# Side-chain substitutions in a minibinder for a STAS/SEC14 protein

A site that mixes exposed hydrophobic side chains with polar loops poses a chemical problem: a binder must cover the former while compensating the latter for the water it displaces. Here the site belongs to a STAS/SEC14 domain-containing protein from Christiangramia, and its partner is a helical minibinder of 88 residues. All structures and binding effects described are computed rather than measured.

Target sequence: MTTKEIDLDFGKVIIHKNILIAKLNEGILFDVESNRKLLDLGKEIFKGEDYGYISHRVNSYAVDPMVYFESANVRNLKAIAVVSYNEFTRKNAEMVERNFYKDPENAFGVFVTLEEAVAWMLTKF

Starting binder: MSEPDEPLFAYVLAFLPAENDEQADFLFELAVNYLKEHKDELSKETLKEVLEEVKKAEKEYEDYLKGFPRMKERFKELIEEVKKLIER

Modelled complex:
Amino acid sequence: MTTKEIDLDFGKVIIHKNILIAKLNEGILFDVESNRKLLDLGKEIFKGEDYGYISHRVNSYAVDPMVYFESANVRNLKAIAVVSYNEFTRKNAEMVERNFYKDPENAFGVFVTLEEAVAWMLTKF
Amino acid sequence: MSEPDEPLFAYVLAFLPAENDEQADFLFELAVNYLKEHKDELSKETLKEVLEEVKKAEKEYEDYLKGFPRMKERFKELIEEVKKLIER
């Protein structure tokens, strides 16, 4: 699974095939500027090819909702998954975050395990 | 719909996934600031739809909110801010 690891000041990123997996740090307030660093990283690594993003929610943090709006406008970001063992976190992703990903060509999924999310996402390319 | 209408739903519901008072306070401030900055751009139709979704969420999260009195109070304050914009 793991092919490359990248450390950022707000979290760790794993690149696996066409998937960017982010595990953000405990207690951060994840904002638009930080998310733009993730989007820029995806642009750098995938160079316009279609890719997927997995938010691996091991740690507890808050997210500025404008992050979701901006990510939804990235044309080659074709699939987004939320991974959490916390049932409440998964329910809120379904209720709130999914609403930003209106393009029928884009996929949004919510999963308990990273393995499920990766397997699902690889079917979308 | 106007561009500021699009994220409104998420801002008014974003603090429901908060896991502590610090996260809830941060997300509440973002929501209130968004409403204030865009008050002249937000449509009353969207505000009314969002108000209905916020009221549904309050009822669904009632038991959860019992454990977080500050978040419960902030949620009620947010509902009142949305109502004020509808009635402006």

Each mutant derives from, and is compared with, the best design so far, called the template. Only an improvement replaces the template.

1. Y61D replaces a tyrosine in binder helix 3 that lies against target F88 and M95 and hydrogen-bonds to N92. The substitution is predicted to be binding-neutral. Aspartate instead forms a salt bridge with target K91, which may compensate for the lost contacts.

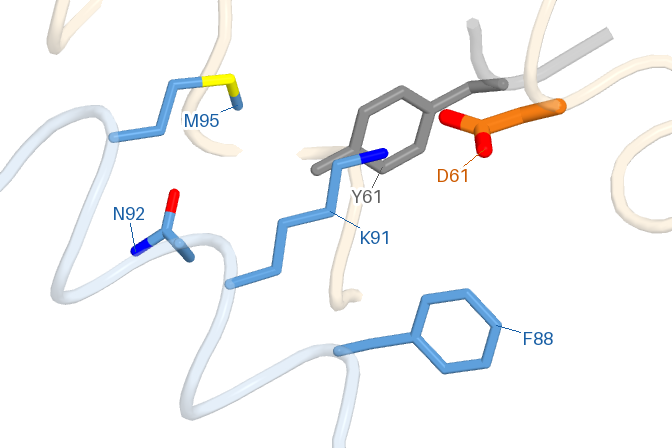
Y61D, with the old side chain gray, the new one orange, and target F88, K91, N92 and M95 blue. Only one of the repeated predictions is pictured each time, with dashes for its possible hydrogen bonds; a bond that most other predictions lack is treated as absent in the text.

2. Y64H alters another helix 3 tyrosine, which rests on target F88. If it is made, the binder is expected to bind better, so this mutant becomes the template. Histidine still meets F88, while binder A14 loses its packing against target P65. These contacts do not explain the gain.

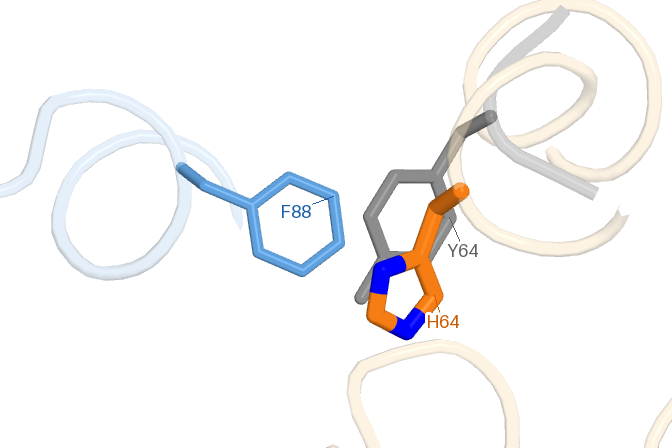
Y64H beside target F88.

3. Y61K puts lysine in place of the binder tyrosine touching target F88, M95 and N92. In the model, this mutant looks like a large step backward. Lysine finds no lasting partner, binder H64 leaves target F88, and binder E60 loses its salt bridge to target K91. Repulsion from K91 is a plausible cause.

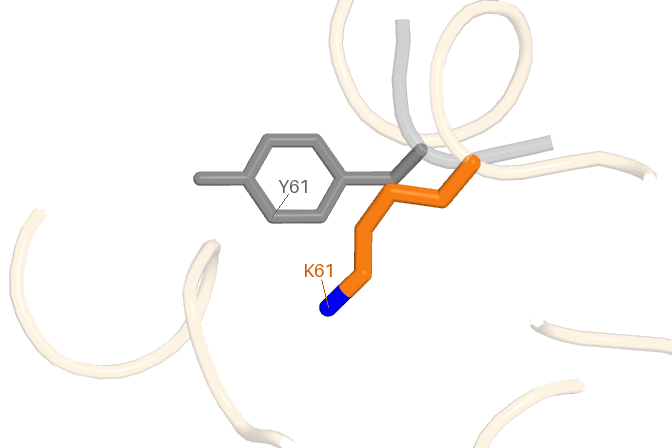
Y61K, with the old binder superimposed on the new pose.

4. Y11I changes a helix 1 tyrosine that covers target P65 and M66 and hydrogen-bonds to D64. With it in place, predicted binding is far weaker than for the template. Isoleucine retains the packing partners but cannot form the hydrogen bond, and its shorter, branched shape may fit less well than a flat ring.

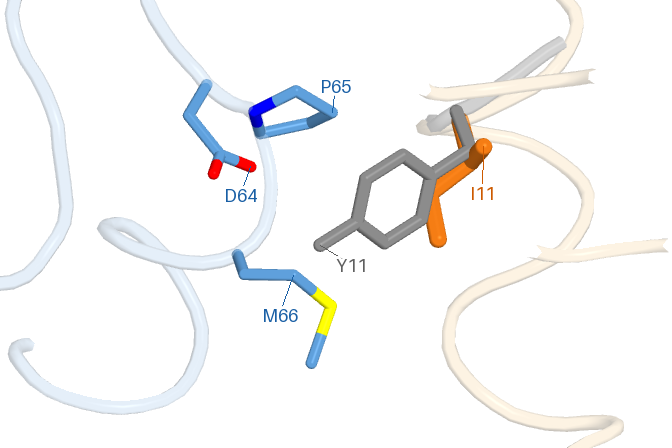
Y11I beside target D64, P65 and M66.

5. Q23H replaces a helix 2 glutamine that hydrogen-bonds to target S60 and lies along target Y61 and A62. It renders the binder much less potent in the prediction. Histidine preserves that packing but loses the bond, suggesting that a rigid ring cannot position its polar atoms as the amide does.

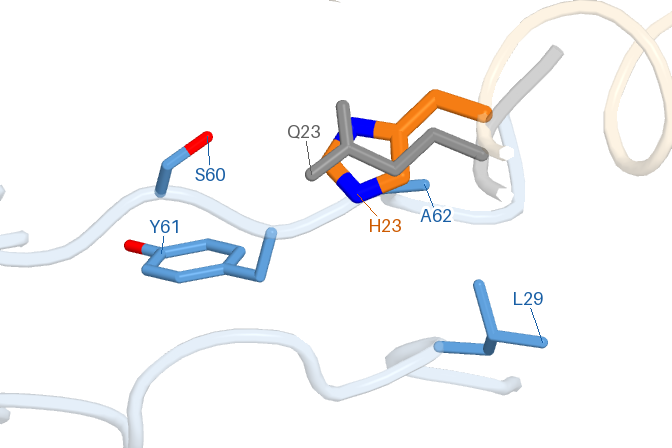
Q23H among target L29, S60, Y61 and A62.

6. Q23R places arginine at the same contact with target S60, Y61 and A62. Relative to the template, it is computed to be highly detrimental. No reliable bound arrangement emerges, so a poor fit for the long, charged side chain remains conjecture.

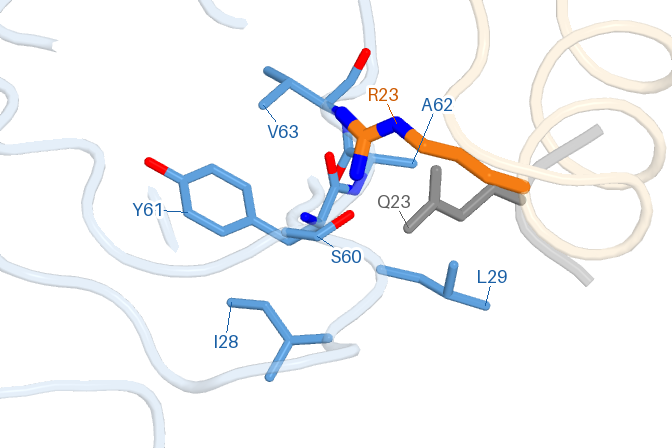
Q23R superimposed on the template's pose, near target I28, L29 and S60 to V63.

7. E60F removes a helix 3 glutamate salt-bridged to target K91. The substitution is a large predicted loss for binding. Phenylalanine still touches K91 without pairing with its charge, binder Y61 loses its bond to target N92, and binder Q23 and F26 leave target A62. The bulky ring may disturb how the whole binder sits.

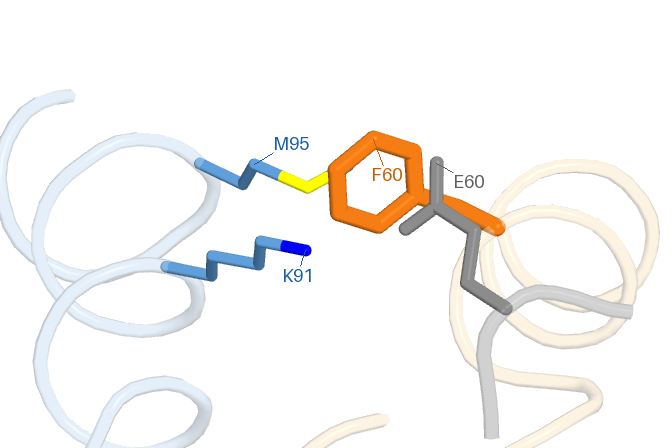
E60F beside target K91 and M95.

8. P17N replaces a helix 1 proline that contacts target F88 and N92. If it is made, the binder is expected to bind far worse. Asparagine touches target N92 and V96 and gains a backbone hydrogen bond to N92, but binder Y11 loses its bond to target D64 and binder L27 leaves target A62. Accommodating this side chain may displace other parts of the interface.

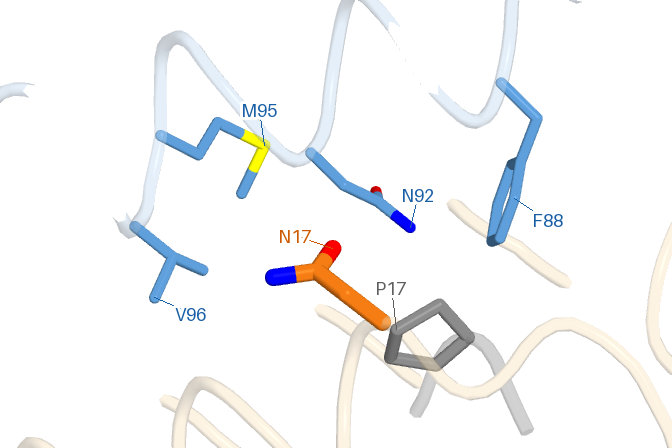
P17N among target F88, N92, M95 and V96.

9. Y61M substitutes methionine for the binder tyrosine that meets target F88, M95 and N92. The modelled mutant looks like a step backward. Only the F88 contact survives at this position, and methionine apparently offers no polar interaction to offset the loss, as aspartate does.

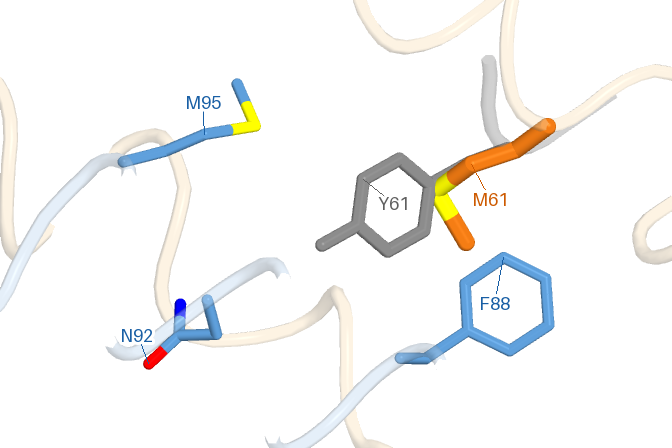
Y61M beside target F88, N92 and M95.

10. E60D shortens the binder acid paired with target K91. With it in place, computed binding is about the same as for the template. Aspartate only grazes target F88 and K91, while binder L13 gains contact with target M95. The salt bridge thus seems dispensable, pointing to bulk or hydrophobicity as the difficulty with phenylalanine.

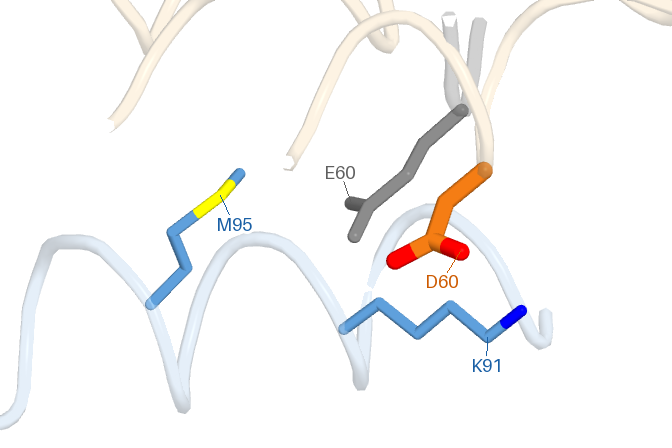
E60D beside target K91 and M95.

11. L13P and A14M change neighbouring helix 1 residues, the first lightly touching target M95 and V96, the second P65. Together they render the binder much less potent in the model. Proline meets target V96 and methionine reaches target P65 and Y68, but binder Y11 leaves target M66. Proline may distort the helix or methionine may crowd the interface; their effects cannot be separated.

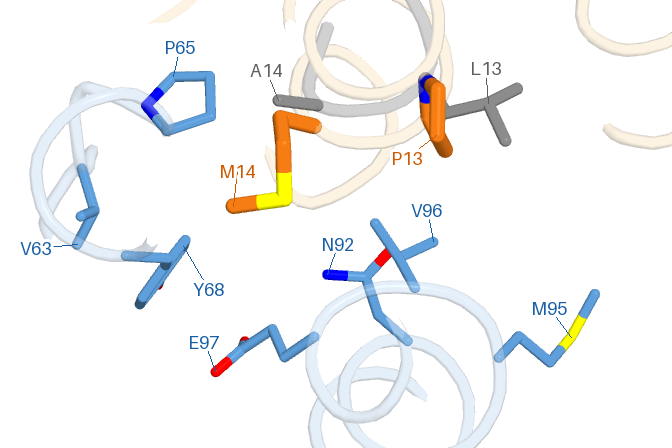
L13P and A14M, with target residues including P65, Y68, M95 and V96.

12. L27Y enlarges a helix 2 leucine resting on target A62. It is predicted to be detrimental relative to the template. Tyrosine keeps that contact and adds a hydrogen bond to the backbone of target V63. The contacts leave the loss unexplained, although a new bond need not repay the cost of desolvating its partners.

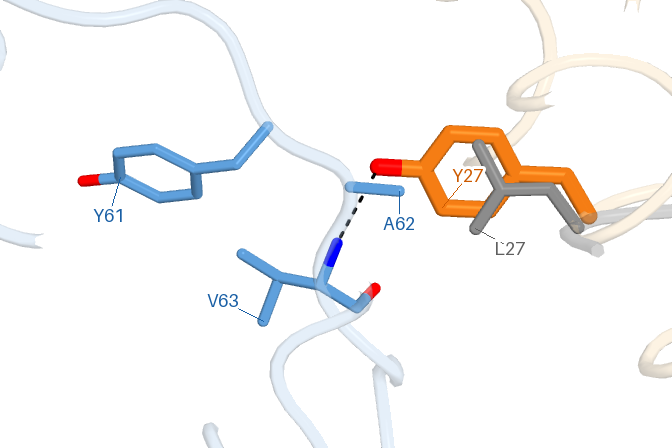
L27Y beside target Y61, A62 and V63.

13. Y11R and E60V replace the binder tyrosine at target D64, P65 and M66 and the glutamate paired with target K91. The combination is a large computed loss for binding. The binder cannot be placed with confidence, and neither substitution can be singled out as the cause.

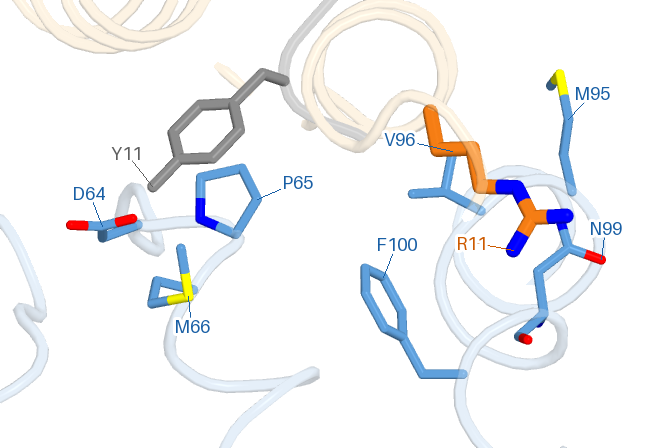
Y11R superimposed on the template's pose, with target residues including D64, P65 and M66.

14. E22N changes a helix 2 glutamate that only brushes target L29. If it is made, the binder is expected to bind better, and it is carried forward. Asparagine hydrogen-bonds to the backbone of target G27, while binder E19 and N20 gain bonds to target T89 and S60, respectively. These gains appear to outweigh losses that include the bonds from binder Y11 to target D64 and binder Y61 to target N92, so neither of those seems essential.

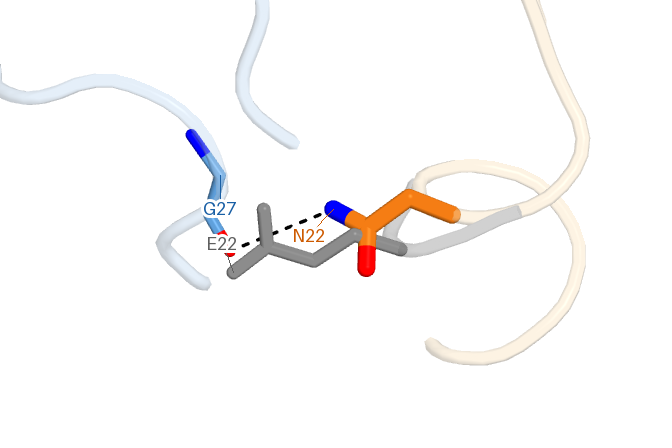
E22N beside target G27, with the old binder superimposed on the new pose.

15. P17G and N20D replace the helix 1 proline against target N92 and a binder loop asparagine bonded to target S60. In the prediction this mutant looks like an improvement, and it becomes the template. Glycine makes a backbone hydrogen bond to N92 and aspartate keeps the S60 bond, although binder E19 loses its own to S60. Glycine may allow the bond seen with P17N without a side chain to accommodate, but either substitution could account for the gain.

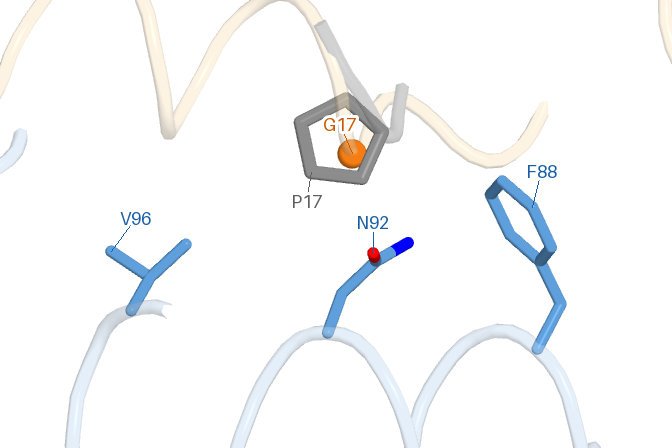
P17G beside target F88, N92 and V96.

16. E29K reverses the charge of a helix 2 residue with no persistent target contact. With it in place, predicted binding is about equal to the template's. Lysine likewise finds no partner, which probably explains the tolerance, although binder E60 regains its salt bridge to target K91.

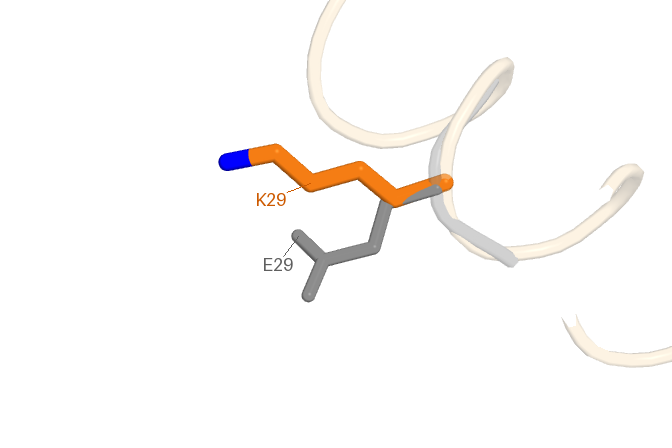
E29K on the binder.

17. L16I and F26K alter a helix 1 leucine grazing target F88 and a helix 2 phenylalanine covering target I28, L29 and A62. They render the binder neither more nor less potent in the model. Isoleucine lightly touches target M95, and lysine keeps the ring's partners, perhaps through its aliphatic stem. The salt bridge from binder E60 to target K91 also returns, so opposing effects could be cancelling.

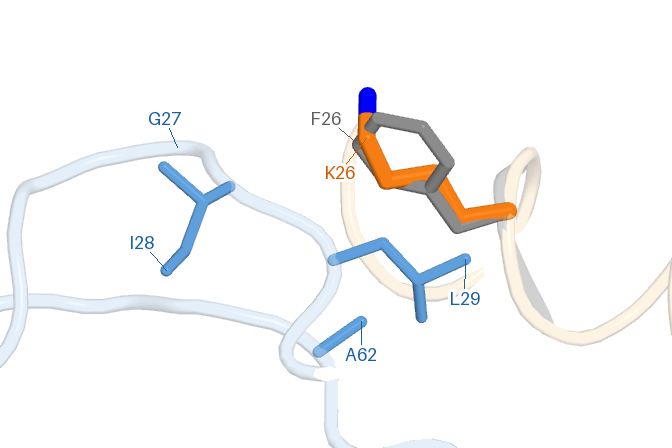
F26K among target G27, I28, L29 and A62.

18. E6Y and H64I replace a helix 1 glutamate against target F69 and the helix 3 histidine against target F88. The pair is expected to be detrimental relative to the template. Tyrosine maintains the F69 contact, whereas isoleucine no longer engages the target. Losing the ring at F88 is a plausible cause, though E6Y may contribute.

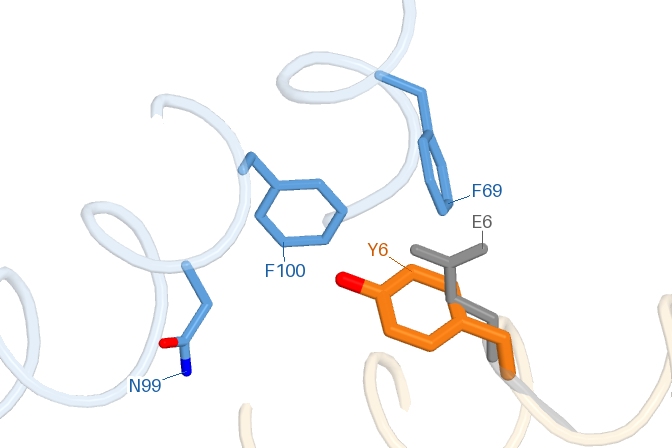
E6Y beside target F69, N99 and F100.

The best design overall is mutant 15, which carries P17G, N20D, E22N and Y64H. It is predicted to bind far better than the starting binder, and its interface is modelled with confidence.

Final binder: MSEPDEPLFAYVLAFLGAEDDNQADFLFELAVNYLKEHKDELSKETLKEVLEEVKKAEKEYEDHLKGFPRMKERFKELIEEVKKLIER

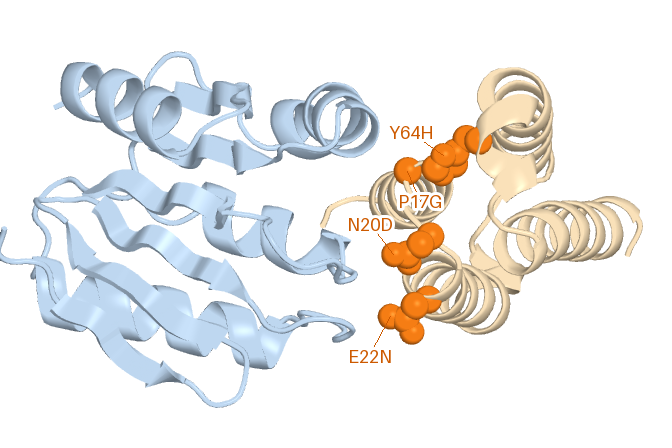
The final complex, with the target pale blue, the binder pale orange and side chains that differ from the start as orange spheres.

The predictions favor a binder that combines hydrophobic packing with closely fitted polar groups. In helix 1, binder P7, A10, Y11, L13 and A14 cover target P65, M66, F69 and V96, with tyrosine preferred over isoleucine at position 11. At the target loops, the favored groups are amides: binder N22 for the backbone of target G27, and binder Q23 for target S60 and Y61, with binder F26, L27 and L30 packing alongside. Binder G17 and D20 are favored as a pair. Near target F88 and K91, the predictions favor histidine at binder position 64, tyrosine or aspartate at 61, and an acid at 60. They disfavor lysine or methionine at binder position 61, histidine or arginine at 23, asparagine at 17, the aromatic rings tried at 27 and 60, and L13P combined with A14M. An added hydrogen bond does not by itself ensure better predicted binding and has to be weighed against what changes elsewhere.